# Fitting a nanobody to an archaeal TIGR04076 family protein

Where helix, strand and loop meet, a binder faces a mixed surface: nonpolar side chains lie beside charged ones, and any polar group it covers needs a partner to replace the water it loses. That is the problem posed by this site on a TIGR04076 family protein from Archaeoglobales, whose sequence here may represent a single domain. The binder is a 126-residue nanobody. All structures and effects on binding come from computational prediction, and none is measured.

Target sequence: MRLCITVEKVEGTCAAGYKKGDSFYFENFLVKSEIPVCIHALSAMQNIIYALSHGINPLGTEKVYVRCPDPGGSLGAGSVLFKINIESVVDD

Starting nanobody: QVQLVESGGGLVQPGGSLRLSCAASGSTVKYRHHGWYRQAPGKQRELVAHITNSGGTNYADSVKGRFTISRDNAKNTVYLQMNSLKPEDTAVYYCNENEPVYDYGRGRLTPLGQSWGQGTQVTVSS

The predicted pose of the binder on its target:
Amino acid sequence: MRLCITVEKVEGTCAAGYKKGDSFYFENFLVKSEIPVCIHALSAMQNIIYALSHGINPLGTEKVYVRCPDPGGSLGAGSVLFKINIESVVDD
Amino acid sequence: QVQLVESGGGLVQPGGSLRLSCAASGSTVKYRHHGWYRQAPGKQRELVAHITNSGGTNYADSVKGRFTISRDNAKNTVYLQMNSLKPEDTAVYYCNENEPVYDYGRGRLTPLGQSWGQGTQVTVSS
Repeated sequence: MRLCITVEKVEGTCAAGYKKGDSFYFENFLVKSEIPVCIHALSAMQNIIYALSHGINPLGTEKVYVRCPDPGGSLGAGSVLFKINIESVVDD
Repeated sequence: QVQLVESGGGLVQPGGSLRLSCAASGSTVKYRHHGWYRQAPGKQRELVAHITNSGGTNYADSVKGRFTISRDNAKNTVYLQMNSLKPEDTAVYYCNENEPVYDYGRGRLTPLGQSWGQGTQVTVSS
């Protein structure tokens, strides 16, 4: 199993430069990404990532959406909506 | 696309009971938050009862002890049981559904989007 964390929407400015469609992964206790991963975003969603990696959705929802404040520009005026998908790894 | 269809309204005498139903399609009620709202002529729409995806409920003071919100996940339906009805309960009752998102800035679930039903008339005559 791996988690795919995808930017669904950016409100305001994003200091990390995220755009809709940007993704990173969590698999085997590792973050895998072809783009830089924002430490603030990763730290904010750690609790939900941990629960999902053990098969528990603590939100009780069908789709997992989380909204993280993102320090847009120097003043932190933005937010980023992430969608977290649970993906089955066929070749485990 | 989410669709909500209310039913069970009608004319009832004071002290009577009605059960409203809200059948959902295009969503799974188990995973979402629901509310019953009402609007009397010339008044603003007001929250009557709310149920979270985890089953937590909240009621307007004017209906506490008389109304009960519930749901049946197998039928994908949300209910409002209304007992001890009073003339002031006369209104159009609307079902609401929202998809929760965890907002780290607020430390709580907030609505991502909402859907409304068409409404069902409840009239308590006398």

Residues are numbered sequentially along each chain, without an antibody numbering scheme. Every substitution is in the binder, and each variant is built on and compared with the best design so far. The starting design cannot be placed on the target with confidence.

## 1. D103E and Y104Q

With D103E and Y104Q in CDR3, predicted binding suffers. An acid grows longer and an aromatic ring gives way to a polar amide. Neither complex is well defined, so contacts cannot explain the decline, and both substitutions are dropped.

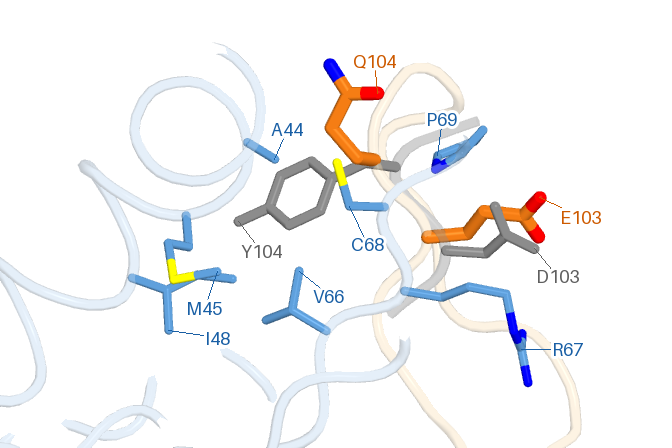
D103E and Y104Q near target Ala44, Val66 and Arg67, with old side chains gray, new ones orange and target residues blue. In every panel, a dashed line is a polar contact in that particular model; the text counts only contacts that most of the models share.

## 2. Y31D

Y31D in CDR1 is predicted to disfavor binding. It trades a broad ring for a small, negatively charged group, but the binder's placement remains too uncertain to say why that matters. Tyr31 stays.

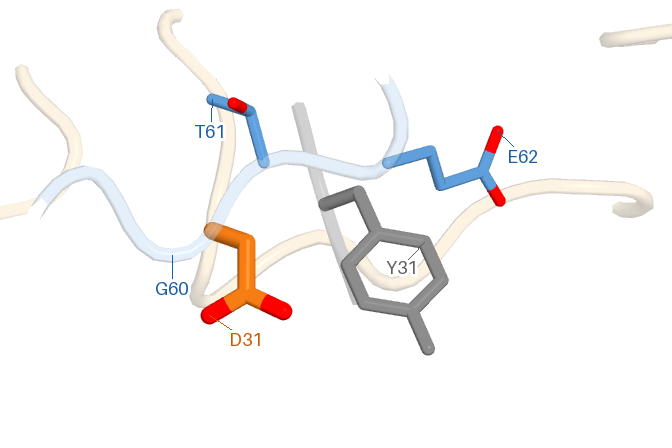
Y31D near target Gly60, Thr61 and Glu62.

## 3. Y102V

One would expect the Y102V variant to bind more weakly than the starting design. Valine offers CDR3 much less surface than tyrosine, though there are no reliable contacts to compare. Tyr102 is retained.

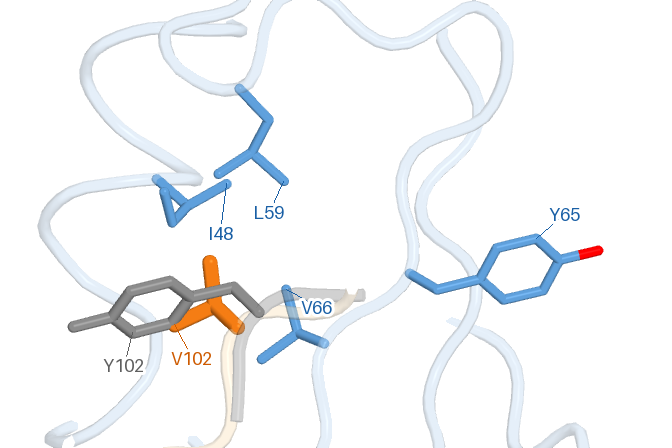
Y102V near target Ile48, Leu59, Tyr65 and Val66.

## 4. L112V

For L112V, also in CDR3, computed binding declines. The side chain stays nonpolar but shortens, and the complex is still unresolved, leaving the cause open. The starting sequence remains the best design so far.

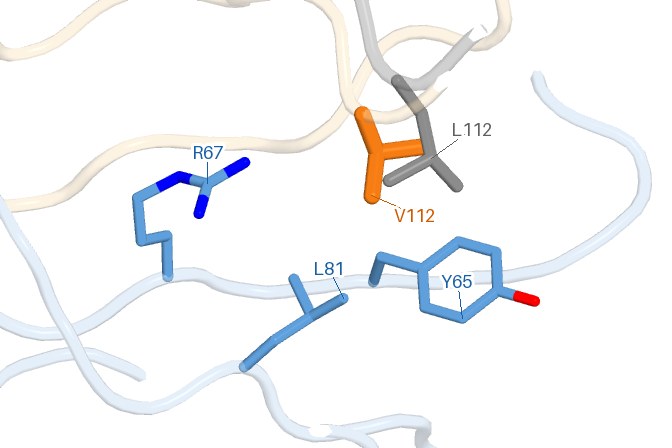
L112V near target Tyr65, Arg67 and Leu81.

## 5. Y104I and G113D

Together, Y104I and G113D in CDR3 favor binding in the prediction. A defined interface now appears. Binder Ile104 rests against target Ala44, Val66, Arg67 and Cys68, and forms a backbone-to-backbone hydrogen bond with Arg67. Binder Asp113 makes no persistent contact.

A compact hydrocarbon plausibly suits this largely nonpolar patch, but Asp113 could act through loop shape, so neither earns the credit alone. Both are carried forward.

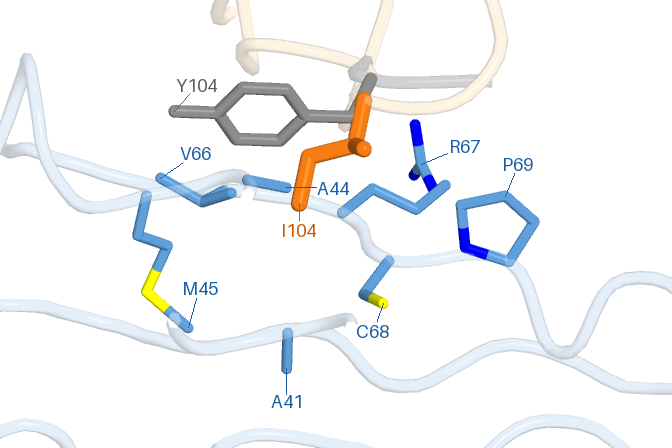
Y104I near target Ala44, Val66, Arg67 and Cys68.

## 6. Y31F and D103E

The variant with Y31F and D103E is expected to bind far more weakly than the best design so far. Beforehand, binder Tyr31 lies against target Thr61 and Glu62, while Asp103 only grazes Arg67 and Pro69. Afterward, the complex is no longer well defined. Losing a hydroxyl beside polar residues may matter, as may lengthening the acid. Neither substitution is kept.

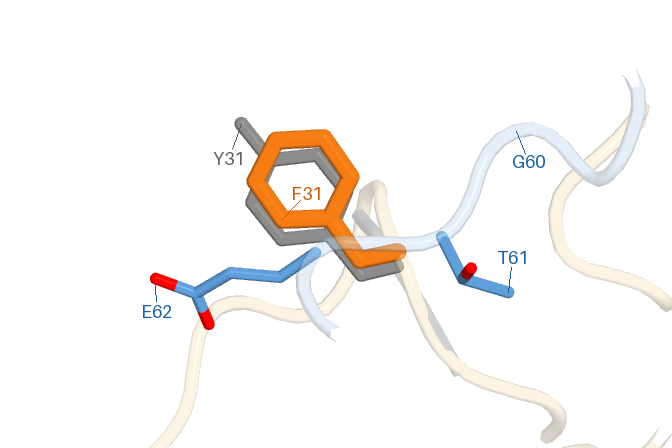
Y31F near target Gly60, Thr61 and Glu62.

## 7. H33F

With H33F in CDR1, predicted binding improves. Neither ring touches the target consistently, and the only new feature brings binder Arg32 near the similarly charged target Lys63, which should be unfavorable. The contacts do not explain the gain, which might come from the binder's internal packing. Phe33 is carried forward.

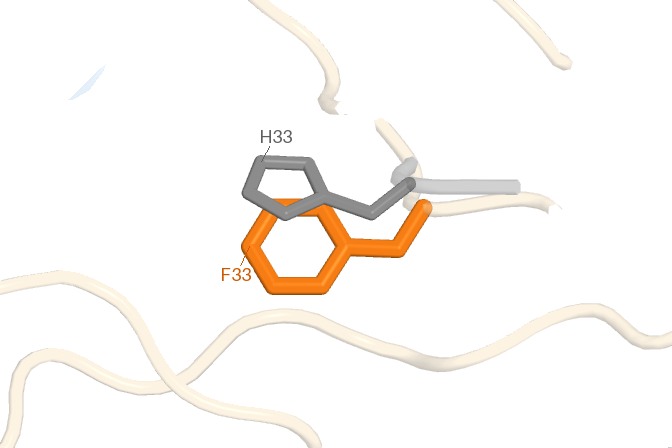
H33F, with no target residue close enough to be drawn.

## 8. P100L

P100L in CDR3 is computed to favor binding. Proline and leucine both contact target Thr61, while binder Tyr102 loses its contact with Val66. Leucine may fit the threonine better or free the backbone from proline's constraint, though the contacts establish neither. Leu100 joins the best design so far.

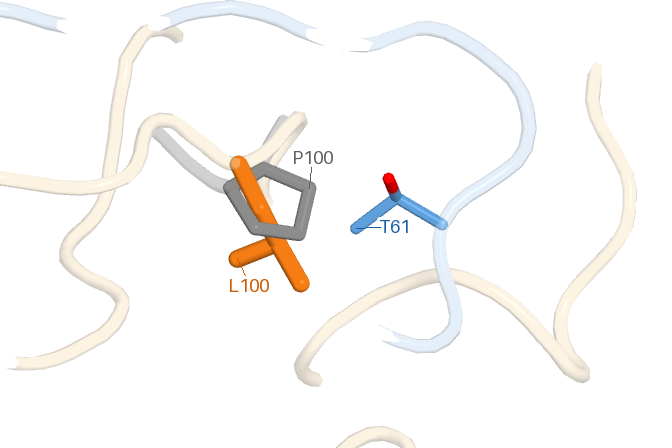
P100L near target Thr61.

## 9. L112I

One would expect L112I to weaken binding. Binder Leu112 touches both Tyr65 and Leu81 of the target, whereas isoleucine keeps only Leu81. The isomers differ in where they branch, which suggests that shape matters beyond hydrophobicity. Valine, also branched next to the backbone, fared worse too. Leu112 stays.

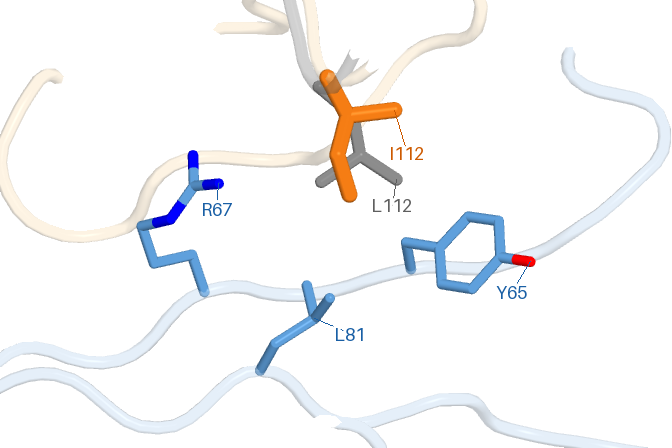
L112I near target Tyr65, Arg67 and Leu81.

## 10. Y102F

As for Y102F, predicted binding is essentially unaffected. Either ring sits against target Ile48 and Leu59, and the backbone hydrogen bonds to Tyr65 and Arg67 persist. The hydroxyl therefore seems dispensable. With no clear gain, the design keeps Tyr102.

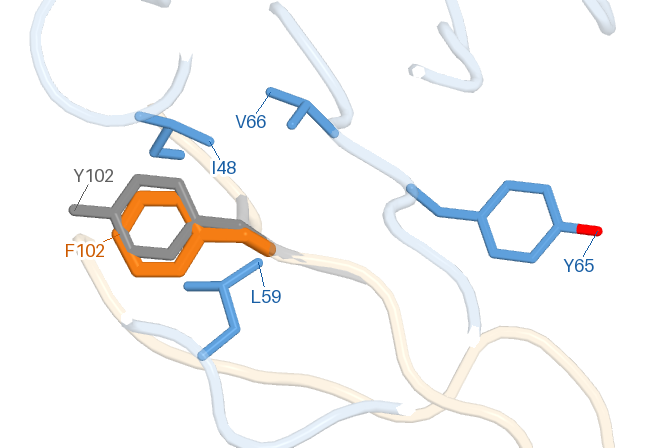
Y102F near target Ile48, Leu59, Tyr65 and Val66.

## 11. L109V

L109V in CDR3 disfavors binding in the model. Leucine spans target Leu59 and Thr61, but valine reaches only Leu59. Binder Tyr102 regains contact with Val66, apparently without making up for the shorter reach. Leu109 is retained.

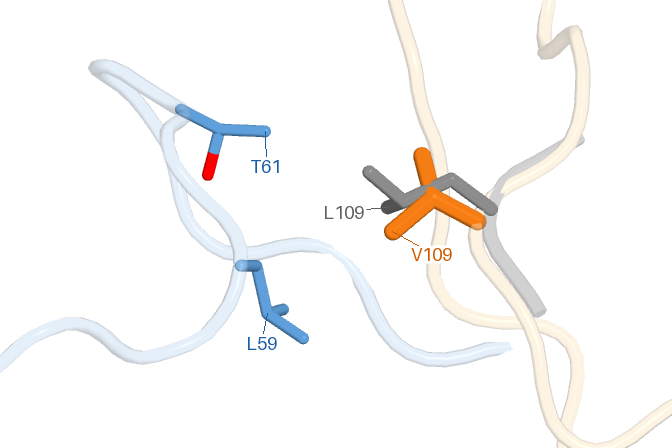
L109V near target Leu59 and Thr61.

## 12. Y102S

The Y102S variant is expected to bind far more weakly. Serine preserves the backbone hydrogen bonds and touches target Leu59 and Val66, but loses Ile48. Binder Leu109 also leaves Thr61. Salt bridges form from binder Arg32 to target Glu62 and from binder Glu99 to target Lys63, although Glu99 also approaches the negative Glu62.

Backbone pairing and new ion pairs seem unable to replace the ring's nonpolar packing, a reading consistent with the valine and phenylalanine results. Tyr102 stays.

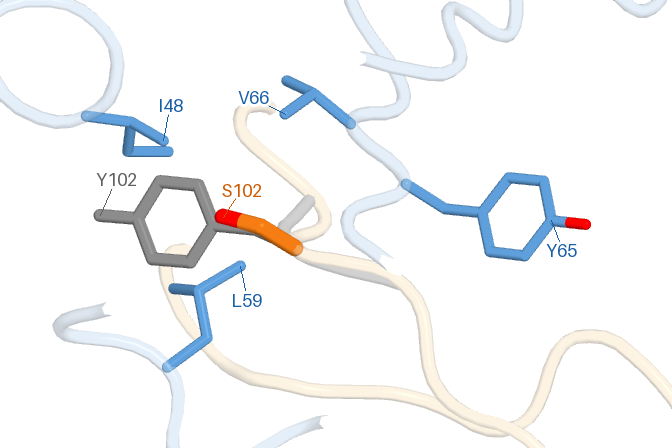
Y102S near target Ile48, Leu59, Tyr65 and Val66.

## 13. Y31L and Y102L

With Y31L and Y102L together, predicted binding suffers badly. Binder Tyr31 had contacted target Thr61 and Glu62, and Tyr102 had covered Ile48 and Leu59. With leucines there, no dependable arrangement emerges. Either lost ring could be responsible, and both tyrosines remain.

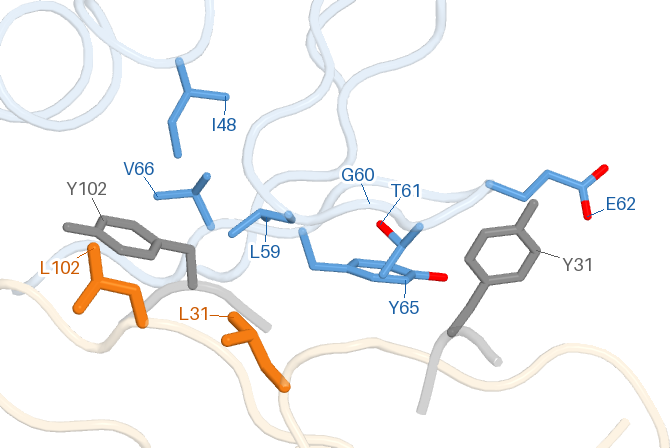
Y31L and Y102L near target Ile48, Leu59, Thr61 and Glu62.

## 14. L112E

L112E is predicted to disfavor binding strongly. Glutamate forms salt bridges with target Lys9 and Arg67 but gives up leucine's packing against Tyr65 and Leu81, while binder Tyr102 picks up Val66. Charged groups are costly to pull from water, so these ion pairs probably repay less than the nonpolar contact did. Leu112 is kept.

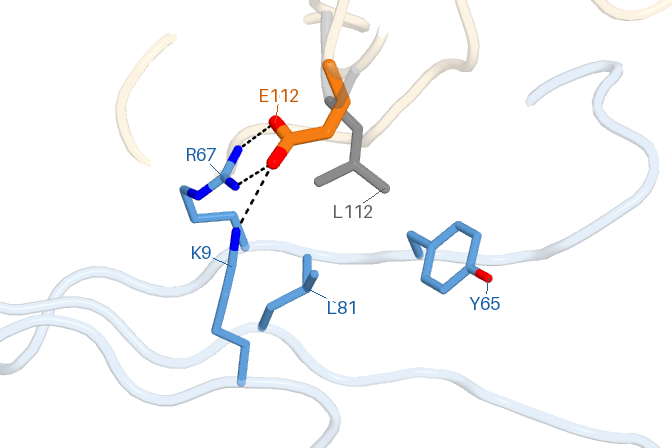
L112E near target Lys9, Tyr65, Arg67 and Leu81.

## 15. L109F

One would expect much weaker binding from L109F. Phenylalanine still touches target Leu59 and Thr61, and binder Thr110 gains a hydrogen bond to Arg67. However, binder Asn53 in CDR2 loses its hydrogen bonds to the backbone of Leu59 and Gly60, and Leu100 loses Thr61.

The ring may push its neighbors off this target loop. With valine apparently too short and phenylalanine too bulky, Leu109 stays.

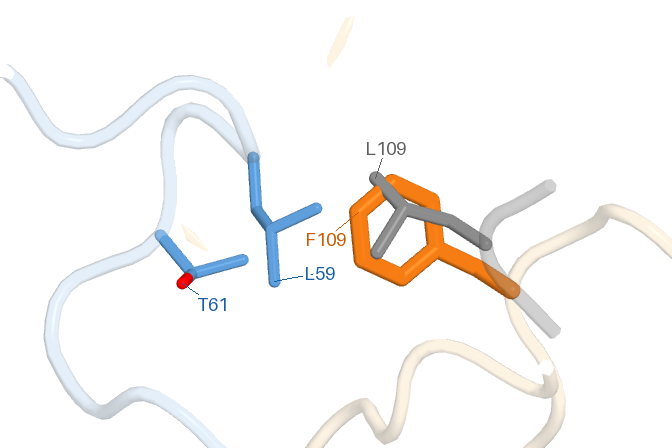
L109F near target Leu59 and Thr61.

## 16. N53V and L112Y

For N53V with L112Y, computed binding falls sharply, and the binder has no reliable position. Valine lacks the amide that bonded to the backbone of target Leu59 and Gly60, and tyrosine may not fit where leucine met Tyr65 and Leu81. The effects cannot be separated, and both substitutions are discarded.

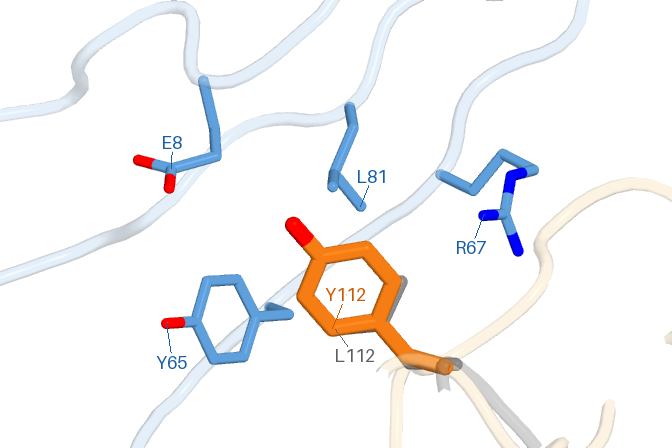
L112Y near target Tyr65, Arg67 and Leu81.

## 17. V101W

V101W in CDR3 strongly disfavors binding in the prediction. Valine nestles against target Tyr65, Val66, Arg67 and Leu81. Tryptophan keeps all but Val66, which binder Tyr102 now touches, and binder Glu99 loses Tyr65. The large indole probably disturbs a close fit along the target strand. Val101 is retained.

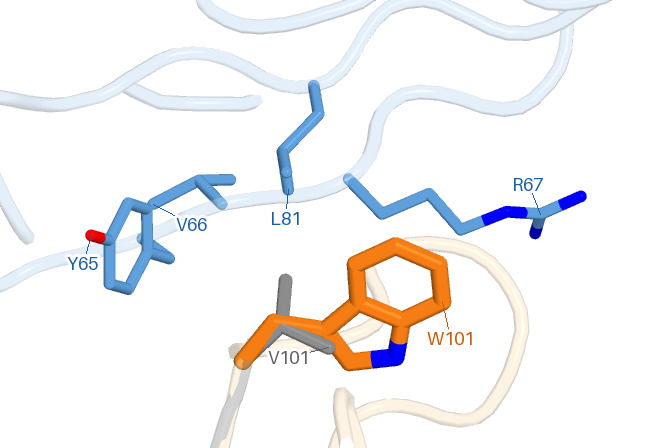
V101W near target Tyr65, Val66, Arg67 and Leu81.

## 18. N53L and E99W

The variant with N53L and E99W is expected to bind far more weakly, and its interface is unresolved. Leucine cannot make Asn53's side-chain hydrogen bonds to target Leu59 and Gly60, while tryptophan adds bulk where Glu99 rested on Tyr65. Either could account for the loss, and neither is kept.

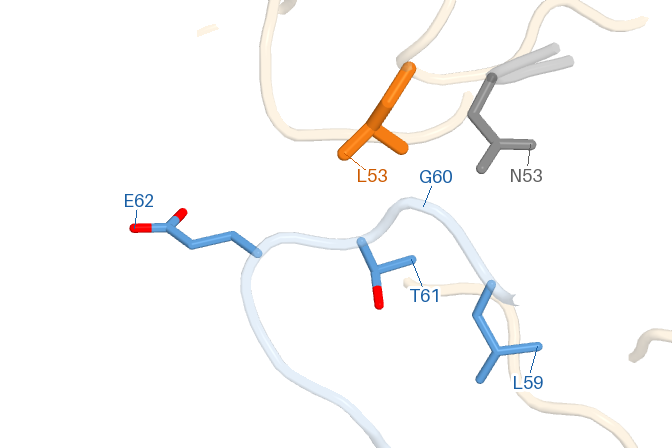
N53L near target Leu59, Gly60, Thr61 and Glu62.

## The resulting design

The best design overall is variant 8, carrying H33F, P100L, Y104I and G113D. It is predicted to bind far better than the starting nanobody, with moderate confidence in the modelled interface.

Final nanobody: QVQLVESGGGLVQPGGSLRLSCAASGSTVKYRFHGWYRQAPGKQRELVAHITNSGGTNYADSVKGRFTISRDNAKNTVYLQMNSLKPEDTAVYYCNENELVYDIGRGRLTPLDQSWGQGTQVTVSS

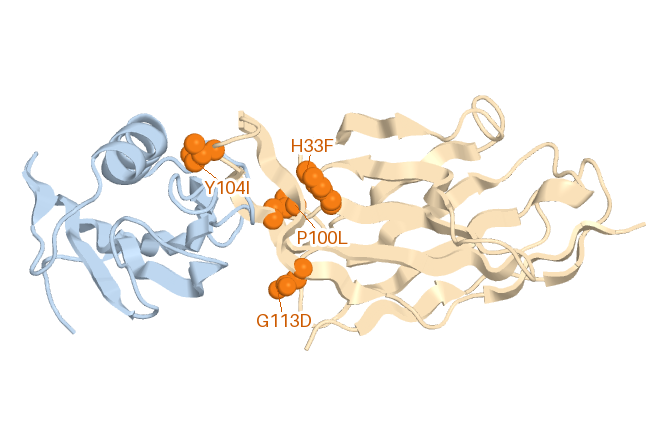
The final complex, with the target pale blue, the binder pale orange and side chains that differ from the start as orange spheres.

## What this target wants

The predictions favor a CDR3 that pairs its backbone with target Tyr65 and Arg67 through binder positions 102 and 104, supported by closely fitting nonpolar side chains. Position 102 prefers an aromatic ring, tyrosine or phenylalanine, against target Ile48 and Leu59. Compact valine suits position 101 along the strand. Ile104 covers the patch formed by target Ala44 and Val66 through Pro69, though its benefit is seen only alongside Asp113.

Leucine is favored at binder position 100 against target Thr61, at 109 across Leu59 and Thr61, and at 112 across Tyr65 and Leu81. Phe33 helps without a lasting contact. Binder Tyr31, Asn53 and Glu99 are worth preserving for their contacts, although the evidence comes mostly from paired substitutions.

The predictions argue against large rings at 101 or 109, small side chains at 102, branching next to the backbone at 109 or 112, and trading nonpolar packing for salt bridges.